The target was an HPr domain-containing protein from Arthrobacter, modelled with this sequence: MQPIVGHASGSGRRQDMVDEVVIGDPHGLHAALARRMADLVEGSGCDVRLHRSAEPQNAADAARLLDVLGLGLGAGETVLVTCSGPGAEGVLAGVVALLVATPPVT

The starting design was a minibinder of 91 residues: MSKKKKKKLKKEFKELLKALFSLPDDEDEEEIEYIVDDMYDEMMEMLEGGSSERLIKLFEKIFSSHAEDGDEEAVEILIERFRRLLEKLLQ

The predicted pose of the binder on its target:
Amino acid sequence: MQPIVGHASGSGRRQDMVDEVVIGDPHGLHAALARRMADLVEGSGCDVRLHRSAEPQNAADAARLLDVLGLGLGAGETVLVTCSGPGAEGVLAGVVALLVATPPVT
Amino acid sequence: MSKKKKKKLKKEFKELLKALFSLPDDEDEEEIEYIVDDMYDEMMEMLEGGSSERLIKLFEKIFSSHAEDGDEEAVEILIERFRRLLEKLLQ
Repeated sequence: MQPIVGHASGSGRRQDMVDEVVIGDPHGLHAALARRMADLVEGSGCDVRLHRSAEPQNAADAARLLDVLGLGLGAGETVLVTCSGPGAEGVLAGVVALLVATPPVT
Repeated sequence: MSKKKKKKLKKEFKELLKALFSLPDDEDEEEIEYIVDDMYDEMMEMLEGGSSERLIKLFEKIFSSHAEDGDEEAVEILIERFRRLLEKLLQ
């Protein structure tokens, strides 16, 4: 799977990256998964936000565990991930890979 | 409020959060504790920067997301315990 739509196409104005992700974990975006995402994002220097497509005004900071859990995202639900900052393409790809993954054993 | 009382209240909060998150058996106690510590720190940061009502609404969403259909009474019990803990923290 690769990022689509929202790839940085504007000429040099900002580095906002956007992707749409379907949650692969059968337990949804649960506390352990949210903590792993927060660890990834906190070390990145990027501003990463998650929101439901119907509620773009209700975005959660991916580095804040409680805000992410408050989205209530279950298995198979779709979330939009935005990422801005240095190396945003790589950071977004890492977050997408984490969220789409289905754990091998539960 | 004394240092001893604050430490006891943090322990009660962590036990409440552990009861909420029944993680798979391969999650060890240290990782669960780390997750709960992280949540506690975020909660305290929100209390410093805002009203406790915003925090209560956020936890209502979290508790409701983990409830199965027909388990609304369990959610209300957890919310009430959380309210009581916040009241003690804010005295």

The site on the target comprised two helical stretches and their adjoining loops. One ran from His27 to Asp39 and presented Ala31, Ala32 and Arg35. The other ran from Ala63 to Gly72 and presented the hydrophobic Leu65, Leu66 and Leu69 beside the charged Arg64 and Asp67.

The binder's Phe21, in helix 1, and Tyr34 and Ile35, in helix 2, covered the first stretch. Its Met39, in helix 2, and Leu58, Phe59 and Ile62, in helix 3, covered the leucines. Also from helix 2, Glu42 hydrogen-bonded to the backbone of target Leu65 and Leu66, and Glu45 formed a salt bridge with target Arg64.

All structures were computed, and the effect of each replacement was inferred from those predictions rather than measured. Each variant was made from, and compared with, the best design so far, called the parent sequence.

The first variant combined D38W in helix 2 with H66Q in helix 3, and predicted affinity rose. Asp38 had only grazed target Arg35 and Leu65, whereas Trp38 lay against both and reached target Ala38, Asp39 and Glu42. Gln66 brushed target His30, where histidine had made no lasting contact, and binder Glu31 gained a salt bridge to target Arg35. The broad indole ring plausibly supplied much of the gain, although the replacements were not tested separately. Both entered the parent sequence.

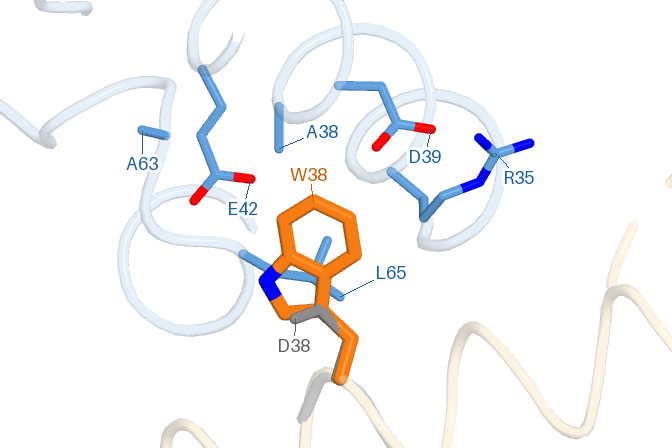
D38W near target Arg35, Ala38, Asp39 and Leu65, with the old side chain in gray, the new one in orange and target residues in blue. In every panel, a dashed line is a polar contact in that particular model; some don't hold up in repeat predictions, and the text doesn't count them.

With F59V, predicted affinity was essentially unchanged. Phe59 had rested on target Leu66, which the shorter valine no longer reached, and binder Tyr34 lost a hydrogen bond to target Asp39. Other binder residues also covered Leu66, perhaps making the ring dispensable. The parent sequence was retained.

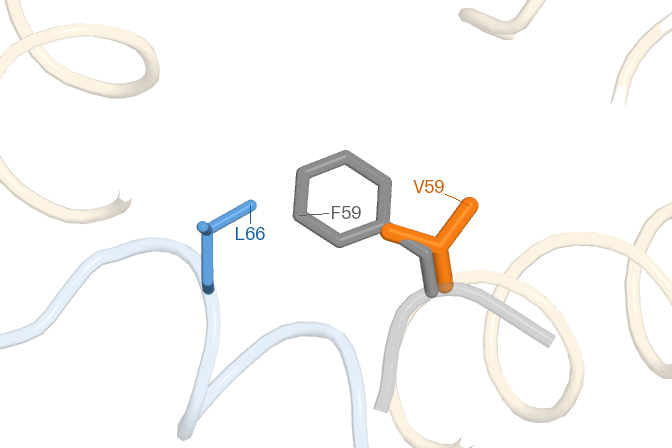
F59V beside target Leu66.

Pairing M39L with E42Q made predicted affinity fall sharply. Met39 and Glu42 had both lain against target Leu65 and Leu66, with Glu42 also touching Arg64 and bonding to the leucines' backbone. The variant could not be placed reliably on the target, so its contacts could not be read, and it was discarded.

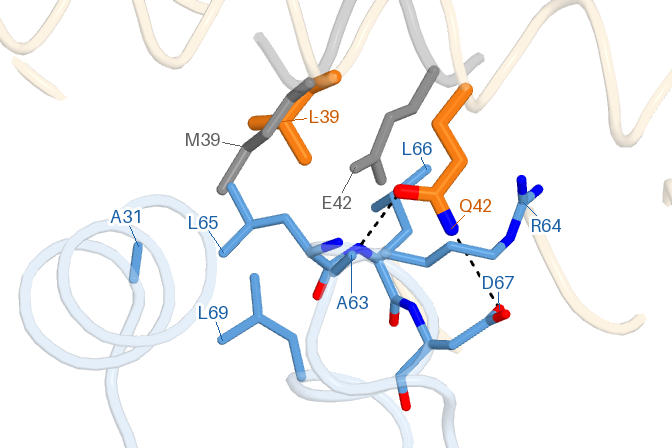
M39L and E42Q near target Arg64, Leu65, Leu66 and Leu69.

E42Q alone also lowered predicted affinity, though less severely, suggesting that M39L had added to the previous loss. Gln42 kept the backbone hydrogen bonds and added one to target Asp67, but no longer packed against Leu65. A carboxylate probably suited this spot better than a neutral amide: the leucines begin a helix, where exposed backbone NH groups favor negative charge, and Arg64 is adjacent. Glu42 stayed.

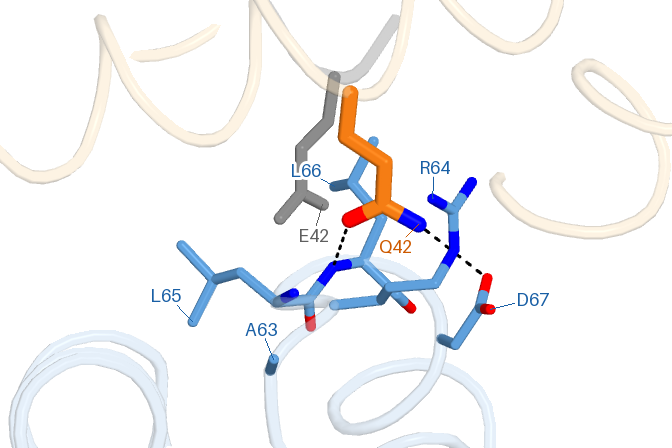
E42Q among target Arg64, Leu65, Leu66 and Asp67.

Q66S left predicted affinity about level. Serine gave up glutamine's marginal contact with target His30, while binder Phe21 gained one with target Leu69. The particular side chain at position 66 appeared to matter little, and the parent sequence kept Gln66.

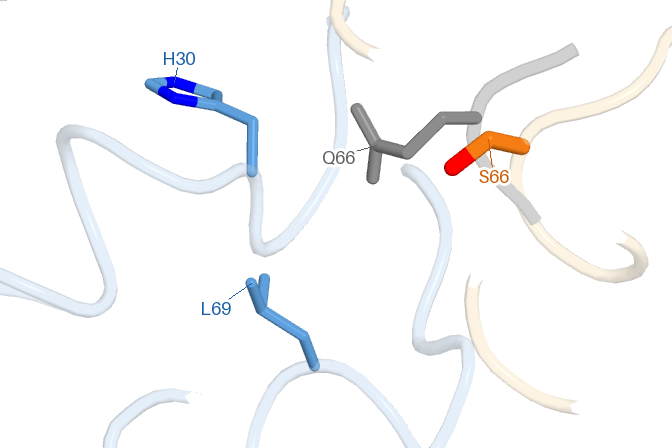
Q66S near target His30 and Leu69.

The next variant carried E31M and E45M, both in helix 2, and its predicted affinity dropped steeply. The salt bridges from Glu31 to target Arg35 and from Glu45 to target Arg64 disappeared. Met31 still lay against Arg35, but Met45 had no stable partner. New contacts from binder Phe21 to target Leu69 and binder Glu27 to target Ala32 evidently did not compensate. The pair was rejected without revealing which glutamate mattered more.

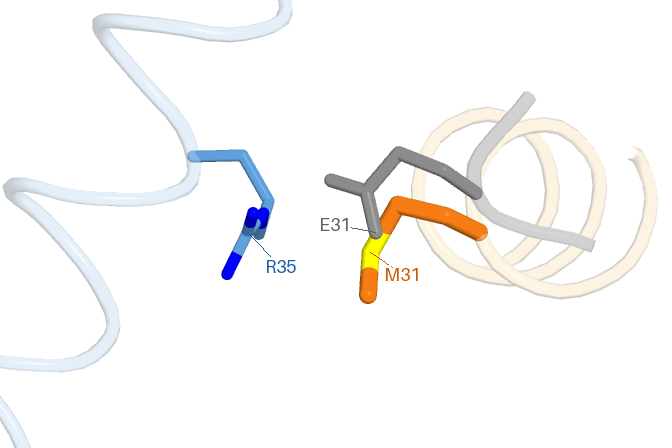
E31M beside target Arg35.

Predicted affinity fell with I62Y. Ile62 had touched both target Leu66 and Leu69, whereas tyrosine held only Leu69. Binder Met46 gained contact with Leu66 and binder Arg54 paired with target Asp67, yet the compact aliphatic side chain apparently fitted the leucines better than a large ring with a hydroxyl. Ile62 was kept.

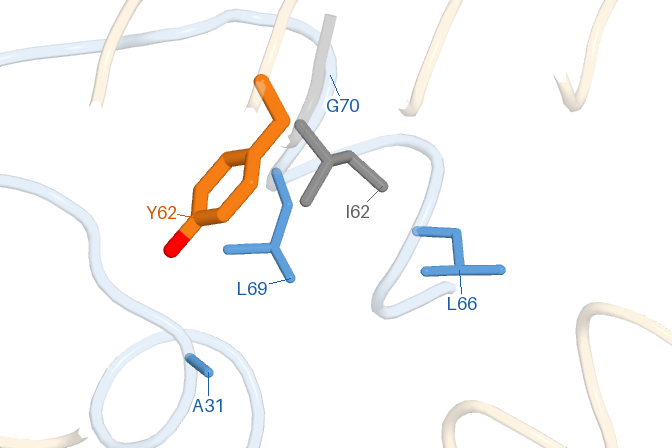
I62Y near target Leu66, Leu69 and Gly70.

E45N likewise reduced predicted affinity and was set aside. Asparagine, shorter and uncharged, lost the salt bridge to target Arg64. The contact of binder Phe21 with target Ala31 and the Tyr34 hydrogen bond to target Asp39 also vanished. Together with the double methionine variant, this suggested that the charge pairing at position 45 was valuable.

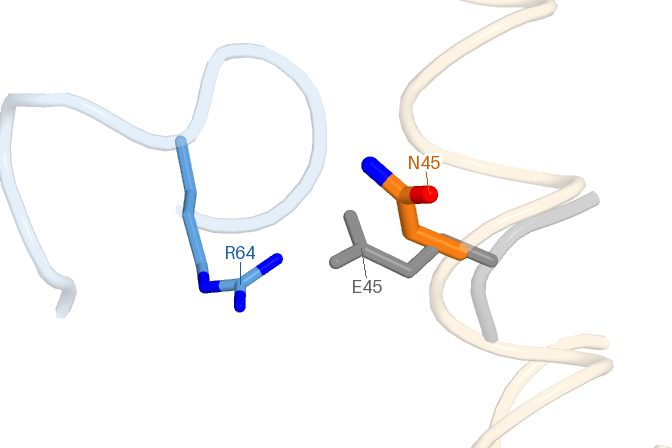
E45N beside target Arg64.

K61V, in helix 3, raised predicted affinity. Lys61 had scarcely met target Gly70, but valine settled against it. Glycine leaves the helix backbone exposed, and a short hydrophobic side chain could plausibly cover that surface better than a flexible, charged one. Elsewhere, binder Glu27 met target Ala32 and formed a salt bridge with Arg36, binder Arg54 paired with target Asp67, and the Tyr34 hydrogen bond was lost. Val61 joined the parent sequence.

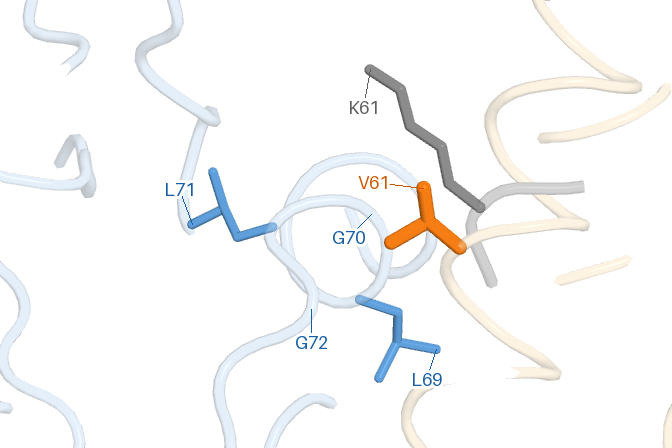
K61V near target Leu69, Gly70, Leu71 and Gly72.

When E42Q was combined with V61T, predicted affinity fell a long way. Gln42 again exchanged packing on target Leu65 for a hydrogen bond to Asp67. Threonine, similar in shape to valine, stayed on target Gly70. Its hydroxyl may have been a liability there, but E42Q could have accounted for the loss. Neither was adopted.

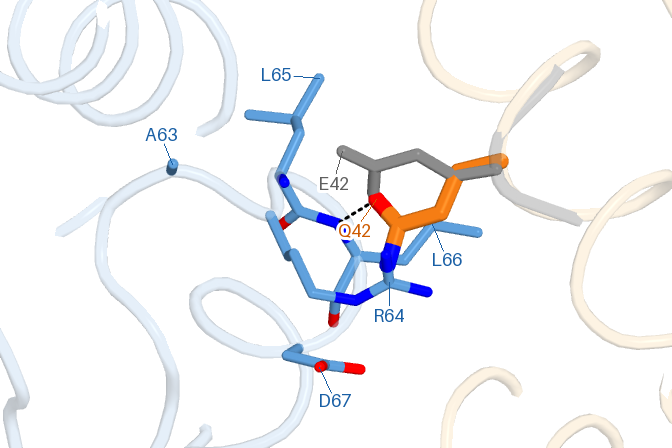
E42Q near target Arg64, Leu65, Leu66 and Asp67.

Y34D had little effect on predicted affinity. The tyrosine ring had lain along target Arg35, which aspartate only skimmed. Either that packing contributed little or attraction between opposite charges offset its loss. Tyr34 remained.

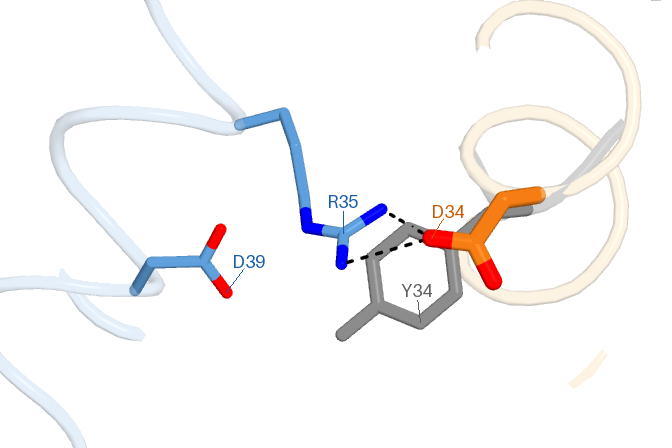
Y34D near target Arg35 and Asp39.

A variant with L23R, in a loop, and E31L, in helix 2, showed about the same predicted affinity as the parent sequence and did not displace it. Arg23 made only glancing contact with target His27, where leucine had packed. Leu31 gave up the salt bridge to target Arg35, and binder Glu27 lost its bridge to target Arg36. These interactions appeared dispensable, pointing to Glu45 as the more important glutamate in the double methionine variant.

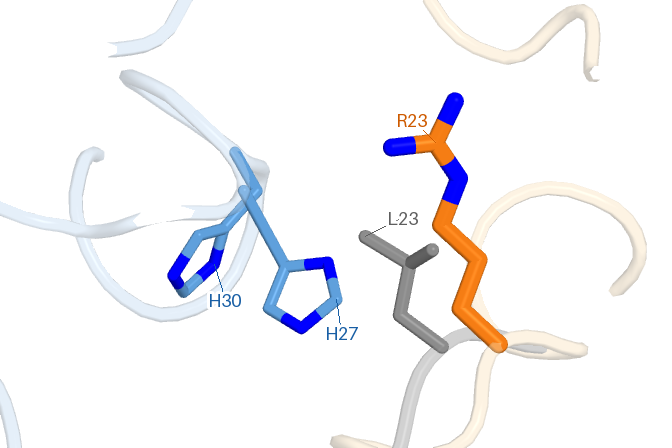
L23R near target His27 and His30.

E42R with E45D caused a large fall in predicted affinity. No dependable bound arrangement emerged, so any explanation rested on the parent's contacts. Arginine would bring positive charge to the backbone of target Leu65 and Leu66, next to Arg64, while the shorter aspartate might struggle to reach Arg64. Both glutamates were retained.

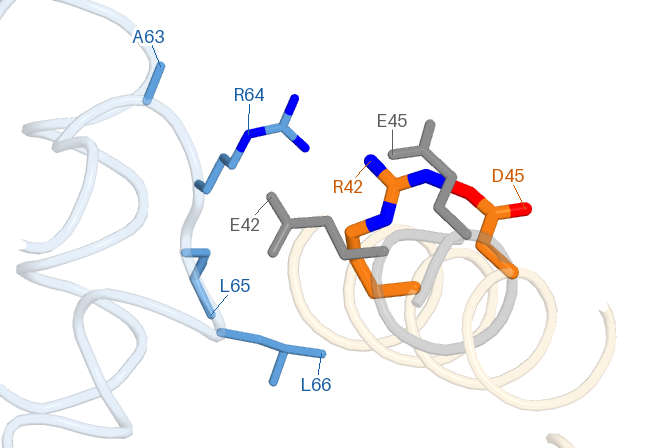
E42R and E45D near target Arg64, Leu65 and Leu66.

L58R and F59Y were introduced together in helix 3, and predicted affinity declined greatly. Arg58 kept leucine's contacts with target Leu66 and Gly70 and gained a salt bridge to Asp67, while Tyr59 stayed on Leu66. However, binder Arg54 lost its own bridge to Asp67, and binder Ser65 left target Gly72. A bulky guanidinium group or an added hydroxyl may have been awkward beside Leu66, but the contacts did not explain so large a loss. The variant was dropped.

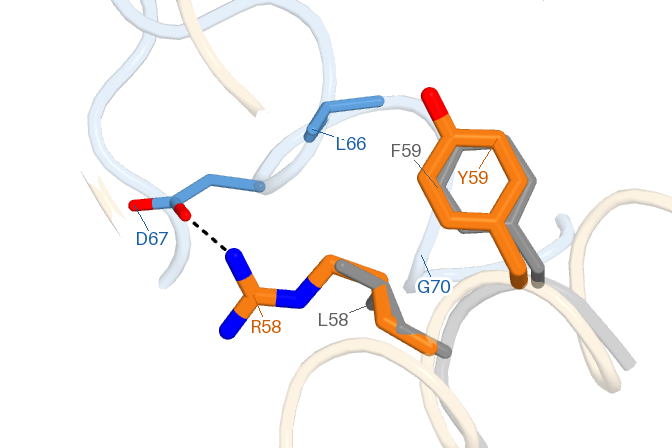
L58R and F59Y near target Leu66, Asp67 and Gly70.

Predicted affinity also fell for M39L with L58K. Leu39 kept methionine's contacts with target Leu65 and Leu66 and added Leu69. Lys58 stayed on Leu66, left Gly70 and took over from binder Arg54 as the partner of target Asp67. Binder Glu27 lost its contacts with target Ala32 and Arg36. The loss could not be assigned to either replacement from this variant, and the parent sequence stood.

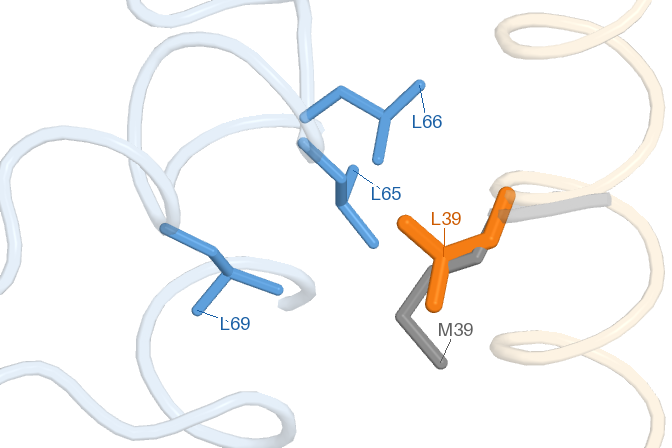
M39L near target Leu65, Leu66 and Leu69.

Combining G49R, in helix 2, with L58K produced a rise in predicted affinity. Lys58 again lay on target Leu66 and paired with Asp67 in place of binder Arg54, while its Gly70 contact and the bridge from binder Glu27 to target Arg36 were lost. Lysine's hydrocarbon stem and charged tip plausibly suited the neighboring leucine and aspartate. Neither Gly49 nor Arg49 held a target contact, although replacing glycine may have steadied the helix. The credit could not be divided, but the result cast suspicion on M39L in the preceding variant. Both replacements passed into the parent sequence.

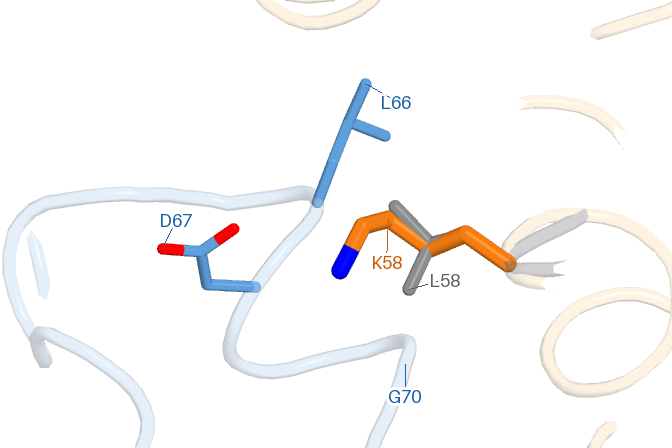
L58K near target Leu66, Asp67 and Gly70.

M39L with the loop replacement E68K brought predicted affinity down. Position 68 had no lasting target contact before or after. Leu39 again added target Leu69, while binder Leu23 lost target His27. Every variant containing Leu39 had lost predicted affinity, suggesting that flexible methionine fitted better than branched leucine, although M39L was never tested alone. Neither replacement was kept.

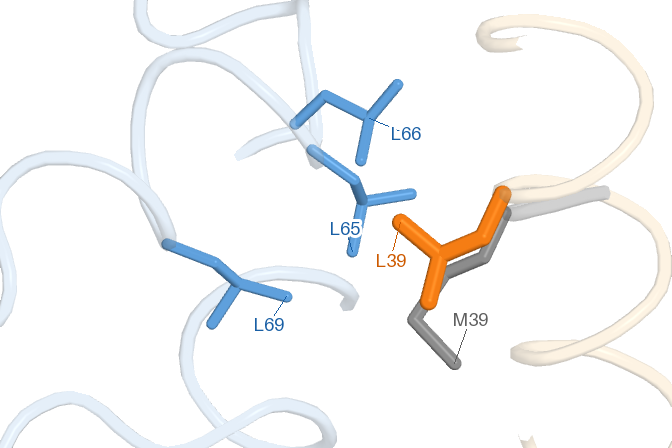
M39L against target Leu65, Leu66 and Leu69.

For W38I with E42Q, predicted affinity fell, and the parent sequence was again retained. Ile38 touched only target Leu65, giving up tryptophan's reach across Arg35, Ala38 and Asp39. Gln42 kept its backbone hydrogen bonds but lost its packing on Leu65. Binder Glu31 gained packing on target Arg35 and Met39 on target Leu69, while Leu23 left target His27. With E42Q present, the cost of removing the indole could not be isolated.

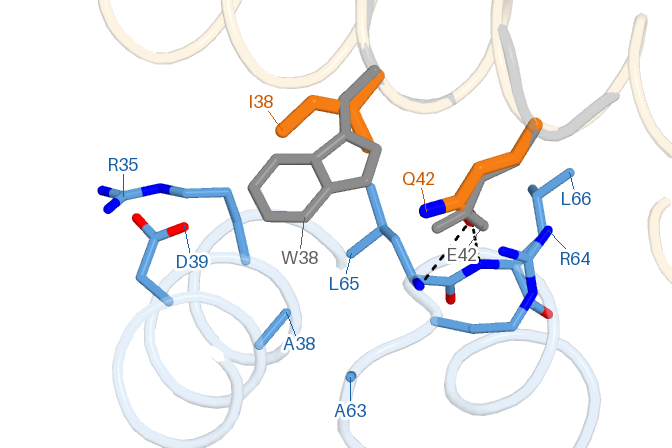
W38I and E42Q near target Arg35, Ala38, Asp39, Arg64, Leu65 and Leu66.

E42Q alone, made in the same parent sequence, sent predicted affinity sharply down. Gln42 once more kept the backbone hydrogen bonds, bonded to target Asp67 and lost packing on Leu65, and binder Leu23 left target His27. The contacts did not explain why this fall exceeded the one with W38I included, but the preference for glutamate was consistent. Glu42 was kept.

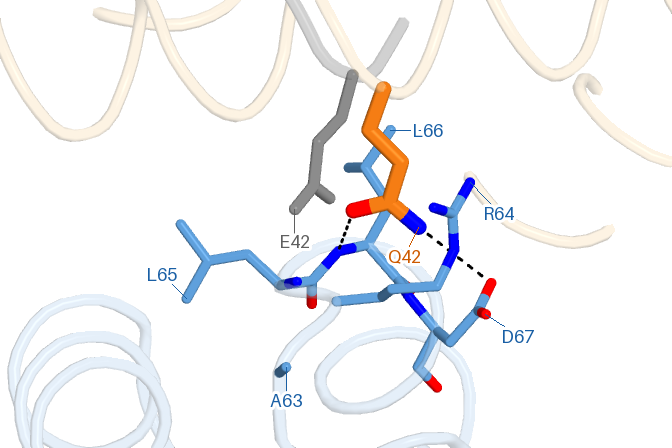
E42Q beside target Arg64, Leu65, Leu66 and Asp67.

The best design overall carried D38W, G49R, L58K, K61V and H66Q. Its interface was modelled with confidence, and its predicted affinity was far above that of the starting design.

Its sequence was: MSKKKKKKLKKEFKELLKALFSLPDDEDEEEIEYIVDWMYDEMMEMLERGSSERLIKKFEVIFSSQAEDGDEEAVEILIERFRRLLEKLLQ

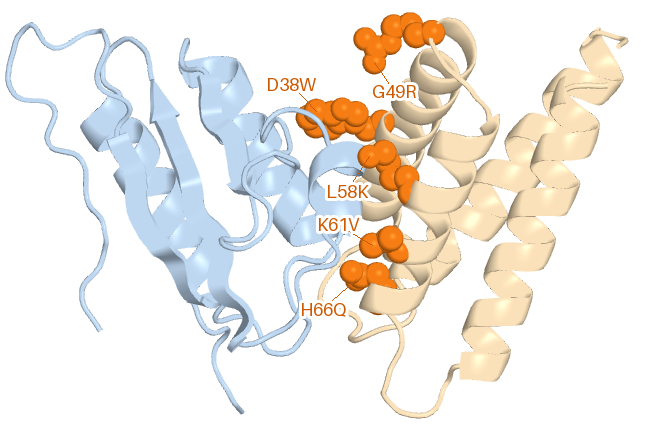
The whole final complex, with the target in pale blue, the binder in pale orange and side chains that differ from the start as orange spheres.

The predictions favored, most clearly, a glutamate at binder position 42 against the backbone of target Leu65 and Leu66, with another at 45 paired with target Arg64. Around these they favored well-fitted hydrophobic side chains: isoleucine at 62 on target Leu69, valine at 61 over Gly70 and, on less direct evidence, methionine at 39 on Leu65 and Leu66 and tryptophan at 38 spanning Arg35 to Leu65. Lysine at 58, reaching from target Leu66 to Asp67, was favored when accompanied by Arg49. Binder Phe21 and Ile35 covered target Ala31 and Ala32 but were never varied, while positions 23, 31, 34, 59 and 66 each tolerated a replacement.

The predictions disfavored removing the negative charge at 42 or 45, tyrosine at 62, every combination containing leucine at 39, and arginine at 58 with tyrosine at 59. A new hydrogen bond or salt bridge did not by itself raise predicted affinity; the favored designs kept the two glutamates in place and added close packing around them.